Biochemist: The target is a DUF1841 domain-containing protein from Myxococcota.

Target sequence: MTIKDYDVANPPSPEDWLAMDEGARIEAVREAHERTRSPTGQNAIAHATIHVIVESRLAEGHTAVVSAYDRFRAAGIDRHTTIHALASVVTRHIMAVLEQQAAFDQDAADRDFETLDPAAFRRKR

Starting binder: MSFRRFLVLIAKQYLREENEDATEEELEEFEDEIENMSDEELIEFYREHMTEYLYGIFDFFLNI

The two are predicted to dock like this:
Amino acid sequence: MTIKDYDVANPPSPEDWLAMDEGARIEAVREAHERTRSPTGQNAIAHATIHVIVESRLAEGHTAVVSAYDRFRAAGIDRHTTIHALASVVTRHIMAVLEQQAAFDQDAADRDFETLDPAAFRRKR
Amino acid sequence: MSFRRFLVLIAKQYLREENEDATEEELEEFEDEIENMSDEELIEFYREHMTEYLYGIFDFFLNI
């Protein structure tokens, strides 16, 4: 299935998301950012790819990621900010793998998801 | 999506951007090489070729 009007605030069902090929997922997220003029930094495609990792983990029901997501949403954090917070954990662990030349440590990443604090992301409220 | 799959996905995108003149057949061969790398080979590929490509991601999401 192709999603032409993907919306970060209102994602497709997990089944529909997981049925999309990975390139289509990236393009849908990139287009959504462009359509809403949302900031992506210097590399919009790489930014969208990080979103896709998080969205796919959520759709797959990865326990630590889902738990953190639910905690953020319950705290009133908007969905896009929630995805970015989850993305920060993913990004930190990618950087650690590259800098330390070590295998990815899923248990460490899960612990970081489980301790991620919504209060740190509730700005100007 | 596994962490390895994420690394493969970004590496494929990097290769397409770095090889604008490649045929689709050549790109498929590059992508197959990435797909068949061991985890250690993929990490080395990233370190040798992609650190600067990913700099913007690190800066943006880590609030630097």

Structural biologist: All the structures and binding outcomes we discuss are computed, and none is measured.

Biochemist: What does F58M do in the binder's third helix?

Structural biologist: F58 rests against target T91, I94 and M95. The swap is predicted to leave binding about the same. Methionine loses I94 but keeps the other two, so a flexible hydrophobic chain seems an adequate substitute. The starting design remains the parent, the design to beat.

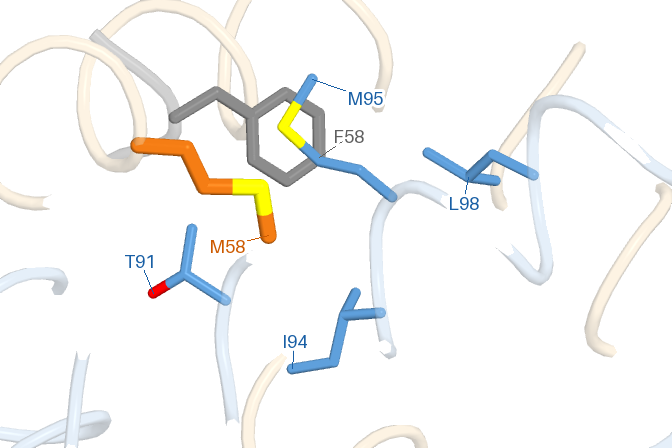
F58M beside target T91, I94, M95 and L98, with the old side chain gray, the new one orange and target residues blue. In every panel, a dashed line is a polar contact in that particular model; some don't hold up in repeat predictions, and the text doesn't count them.

Biochemist: And L62M, a turn further along?

Structural biologist: L62 lies against target T91, R92 and M95. Predicted binding hardly moves, so we keep leucine. Methionine only grazes T91, which suggests that close packing here contributes little.

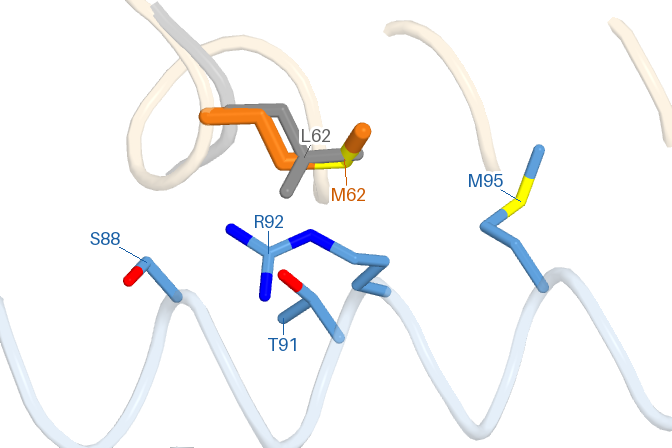
L62M with target S88, T91, R92 and M95.

Biochemist: What about F6Y together with L62F?

Structural biologist: F6, in the first helix, touches target T49, I50, I53 and I94, while L62 meets T91, R92 and M95. No real change in binding is predicted, and the parent stays. F62 keeps leucine's partners. Y6 contacts target I53 and V90 and hydrogen-bonds to R57, perhaps trading some hydrophobic packing for a polar bond.

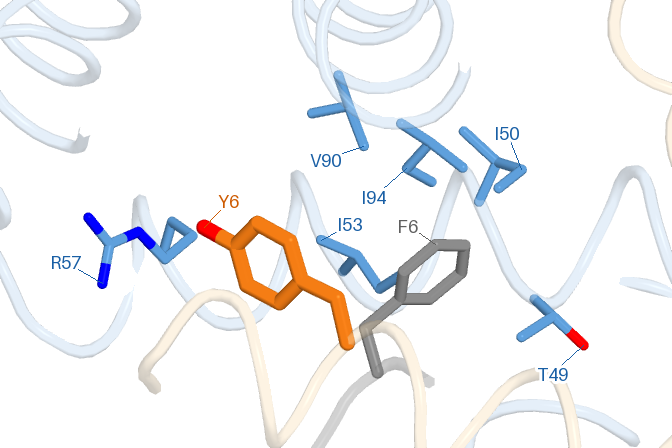
F6Y with target T49, I50, I53, R57, V90 and I94.

Biochemist: How does F60I fare?

Structural biologist: F60, in the third helix, touches target loop residues P39, T40 and G41, plus H47 and H84. This swap is predicted to strengthen binding and gives us a new parent. Isoleucine keeps P39, T40 and H47, and binder F61 gains target H51. The smaller side chain may let its neighbor settle differently, though the contacts offer no clear explanation.

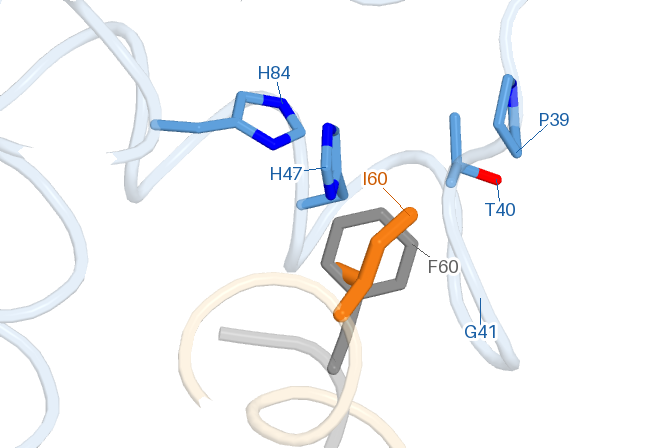
F60I with target P39, T40, G41, H47 and H84.

Biochemist: What if that neighbor gains a hydroxyl, with F61Y?

Structural biologist: F61 sits among target H47, I50, H51, H84, A87 and T91. Tyrosine is predicted to weaken binding, so it is dropped. The mutant has no reliable modelled pose, but I suspect the pocket lacks room or a bonding partner for the hydroxyl.

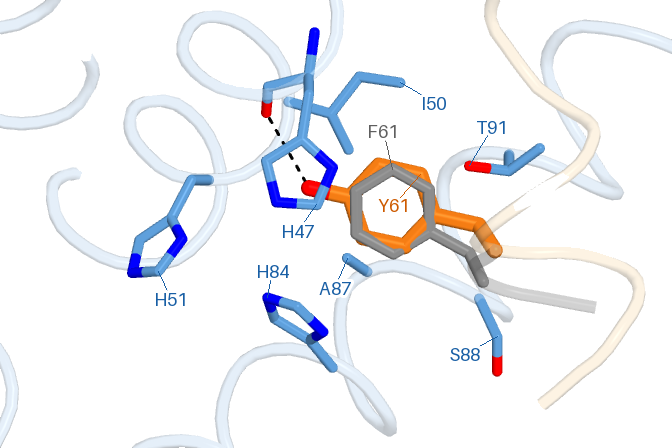
F61Y with target H47, I50, H51, H84, A87 and T91.

Biochemist: Does R47K change anything?

Structural biologist: Binder R47, in the third helix, leans on target Q101. The prediction is essentially level, and arginine stays. Lysine only brushes target L98, E99 and Q101, so either long, positive side chain seems acceptable at this edge.

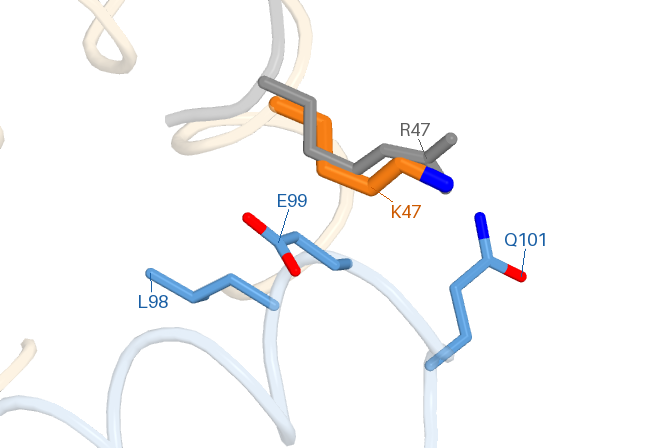
R47K with target L98, E99 and Q101.

Biochemist: And I57F?

Structural biologist: I57, also in the third helix, contacts target A46. Phenylalanine is predicted to weaken binding and is not kept. Its placement is uncertain, but a rigid ring may be too bulky where the two helices approach closely.

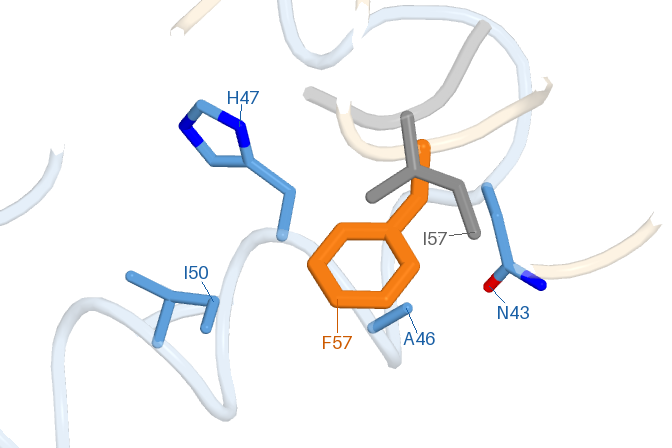
I57F with target N43, A46, H47 and I50.

Biochemist: What happens with M1N and Q13S?

Structural biologist: M1, at the binder's tip, touches target E22 and T49, and Q13, in the first helix, touches I45. Together the swaps are predicted to weaken binding, leaving the parent in place. N1 finds no stable partner, while S13 hydrogen-bonds to target T49. The binder shifts, and its R5 loses a salt bridge to target E22. Shorter side chains may support this end less well, but I can't separate their effects.

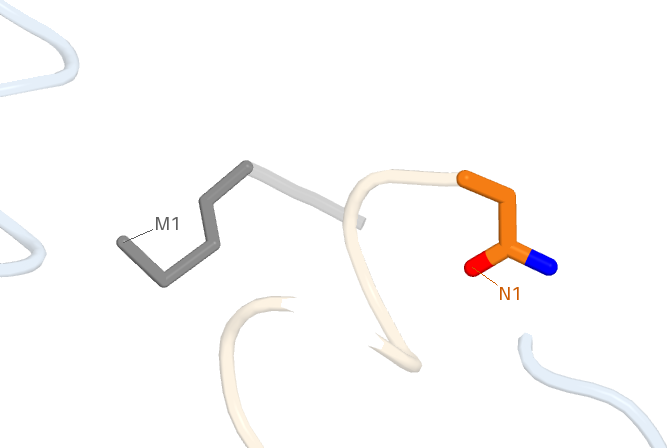
M1N, with the old binder laid onto the new pose and no target residue near enough to draw.

Biochemist: How about a charge in the first helix, L9D?

Structural biologist: L9 makes only light contact with target I26 and T49. Aspartate is predicted to weaken binding, so leucine stays. There is no dependable pose to inspect. A carboxylate may be costly beside a hydrophobic patch, and aspartate also tends to destabilize helices.

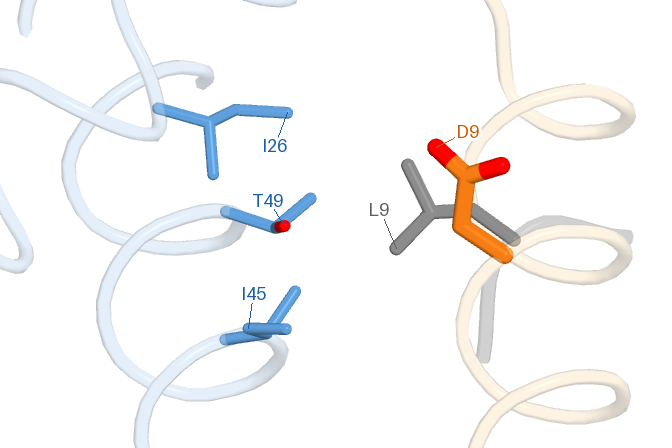
L9D with target I26, I45 and T49.

Biochemist: What does F6Y do when paired with F61H?

Structural biologist: F6 covers target T49, I50, I53 and I94, and F61 fills the pocket around I50 and A87. The pair is predicted to weaken binding sharply and is discarded. No convincing pose emerges. Since F6Y was tolerated in another pairing, I suspect the more polar histidine, though this mutant doesn't isolate it.

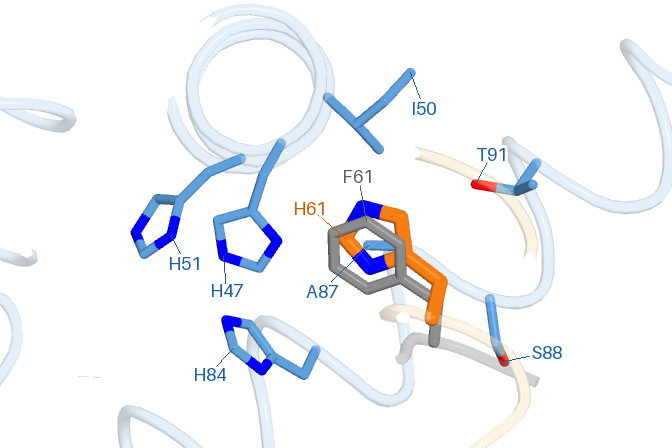
F61H with target H47, I50, H51, H84, A87 and T91.

Biochemist: And I57L with F61R?

Structural biologist: I57 meets target A46, next to F61's pocket between H47, H84 and T91. This mutant is predicted to weaken binding greatly, and the parent stands. The model cannot place it with confidence. Burying arginine's charge could be expensive, but the altered branching at position 57 may also matter.

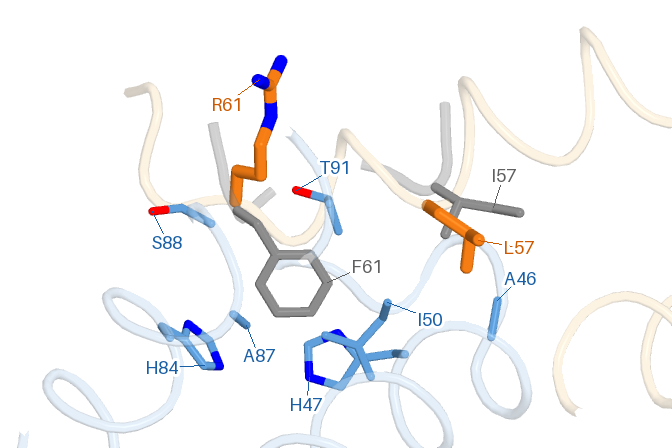
F61R and I57L with target A46, H47, I50, H84, A87 and T91.

Biochemist: Suppose R5K accompanies I57F?

Structural biologist: R5, in the first helix, forms a salt bridge with target E22, and I57 touches A46. These swaps are predicted to weaken binding severely, so neither is kept. Again the pose is unresolved. The loss exceeds that of I57F alone, hinting that lysine replaces arginine imperfectly here despite their shared charge.

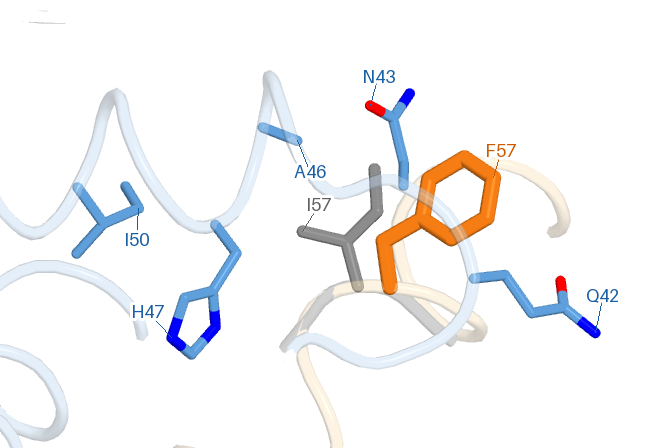
I57F with target Q42, N43, A46, H47 and I50.

Biochemist: What about R47Y?

Structural biologist: R47's partner is target Q101. Tyrosine is predicted to weaken binding, and we retain arginine. Y47 skims target L98, E99 and Q101, and binder L7 loses contact with L98. Given that lysine was tolerated, flexibility or positive charge near target E99 may suit this spot better than a ring.

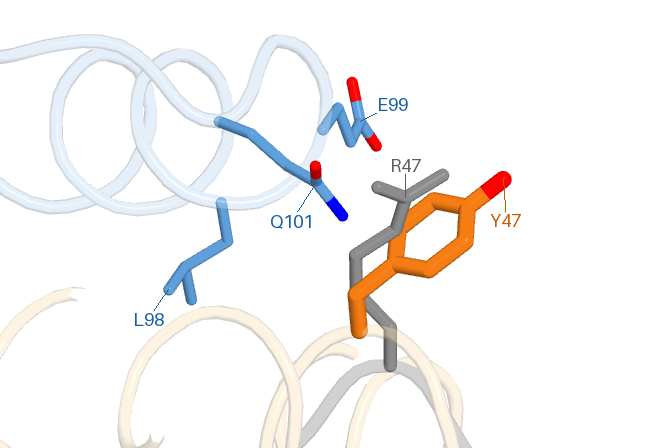
R47Y with target L98, E99 and Q101.

Biochemist: How do F6L and F61M fare together?

Structural biologist: Both rings touch target I50, with F6 also reaching I53 and I94, and F61 reaching H84 and A87. Replacing them is predicted to weaken binding substantially, so the parent is unchanged. No trustworthy pose results. Both replacements are hydrophobic, which suggests that shape matters at one or both sites.

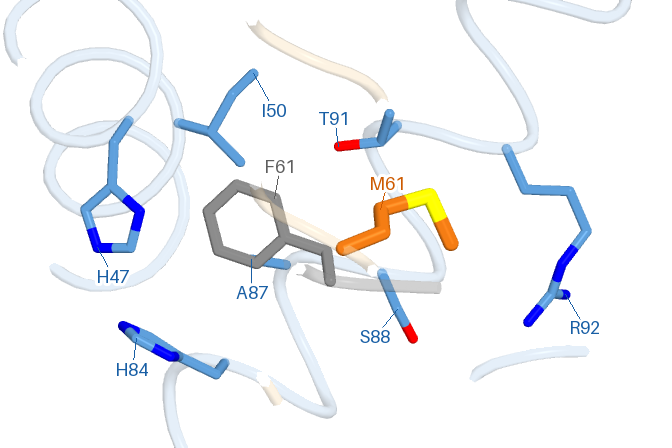
F61M with target H47, I50, H84, A87, T91 and R92.

Biochemist: And F6E on its own?

Structural biologist: F6 lies across target T49, I50, I53 and I94. Glutamate is predicted to strengthen binding, and this mutant becomes the parent. E6 keeps I53 and forms a salt bridge with target R57, while binder L7 picks up target I94. Tyrosine also reached R57 without a net gain, so the opposite charge may be what helps.

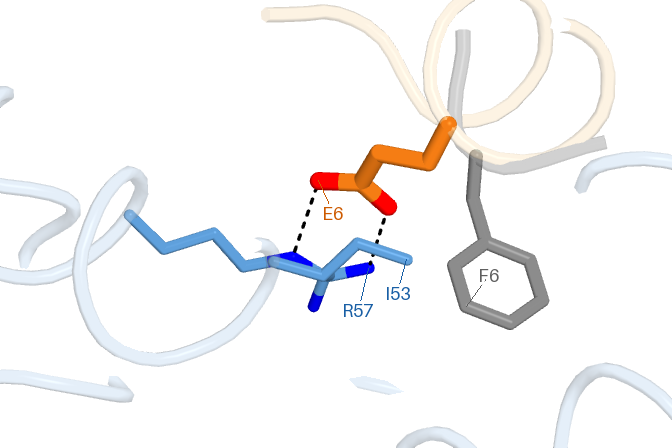
F6E with target I53 and R57, the old binder laid onto the new pose.

Biochemist: What do E17Q and I60T do?

Structural biologist: E17, in the first helix, hydrogen-bonds to target N43, and I60 touches P39, T40 and H47. The combination is predicted to strengthen binding, so both swaps carry forward. Q17 keeps the hydrogen bond and adds target I45, while T60 gives up P39. Binder L54 also gains target I94 and L98. A neutral amide may sit more comfortably beside I45, but neither swap is tested alone.

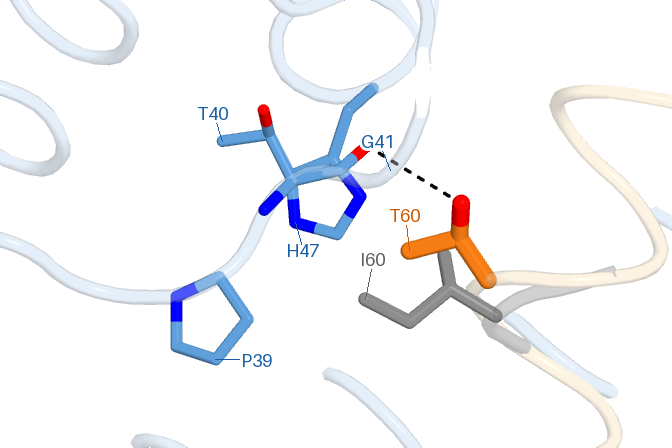
I60T with target P39, T40, G41 and H47.

Biochemist: What about L54V?

Structural biologist: L54, in the third helix, nestles against target I94 and L98. Valine is predicted to weaken binding markedly, and leucine stays. V54 touches the same two residues, so its partners don't explain the drop. Elsewhere, binder F3 loses target V97, and M1 loses a backbone hydrogen bond to target E60, though other contacts form. Valine's shorter reach or poorer fit in a helix might be responsible.

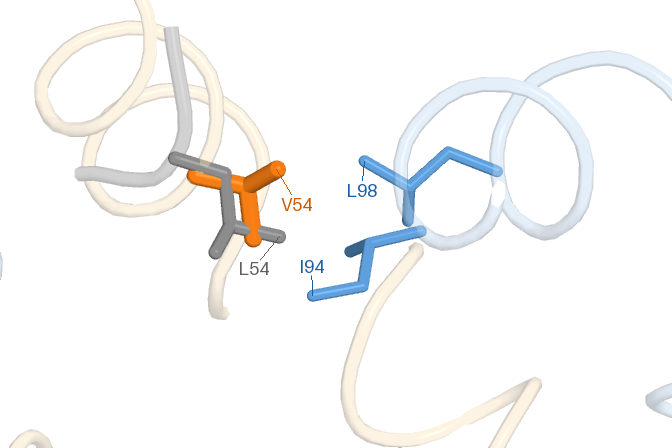
L54V with target I94 and L98.

Biochemist: And G56N with T60F?

Structural biologist: G56, in the third helix, has no consistent target contact, and T60 touches target T40 and H47. The pair is predicted to strengthen binding and becomes the parent. N56 just reaches target Q42, while the restored F60 adds P39, G41 and H84. Broader packing may help, as may replacing a flexible glycine in a helix. Since removing F60 helped earlier, either its value depends on context or G56N supplies the gain.

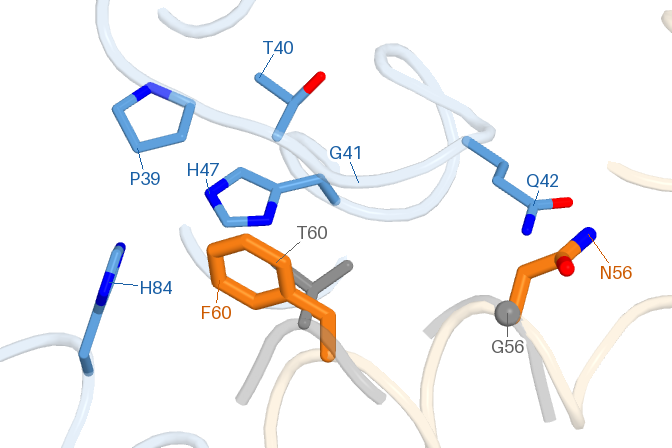
T60F and G56N with target P39, T40, G41, Q42, H47 and H84.

Biochemist: Which design comes out best overall?

Structural biologist: That last mutant, which differs from the start by F6E, E17Q and G56N. It is predicted to bind far more strongly, and its interface is modelled with confidence.

Final binder: MSFRRELVLIAKQYLRQENEDATEEELEEFEDEIENMSDEELIEFYREHMTEYLYNIFDFFLNI

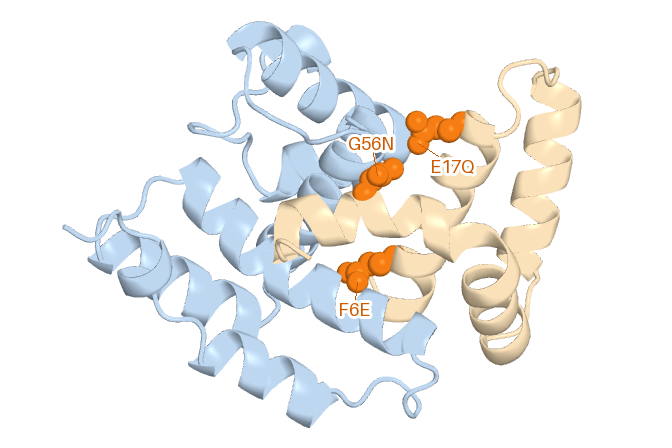
The final complex, with the target pale blue, the binder pale orange and side chains that differ from the start as orange spheres.

Biochemist: So what does this target want from a binder?

Structural biologist: The predictions favor a hydrophobic center with well-placed polar partners around it. The binder's third helix supplies phenylalanine at 61 for the pocket around target I50 and A87, isoleucine at 57 beside A46, and leucine at 54 against I94 and L98. In the first helix, they favor leucine at 9 near target I26 and glutamate at 6 facing R57. Glutamine at 17, bonding to target N43, and asparagine at 56 appear helpful, though each arrived with another swap.

Binder positions 58 and 62 accept other hydrophobic residues, 60 depends on context, and 47 suits arginine or lysine. The predictions argue against rings at 47 or 57, aspartate at 9, valine at 54, and shortening 1 and 13 together. They also favor leaving F61 alone, since every mutant that replaces it is predicted to weaken binding.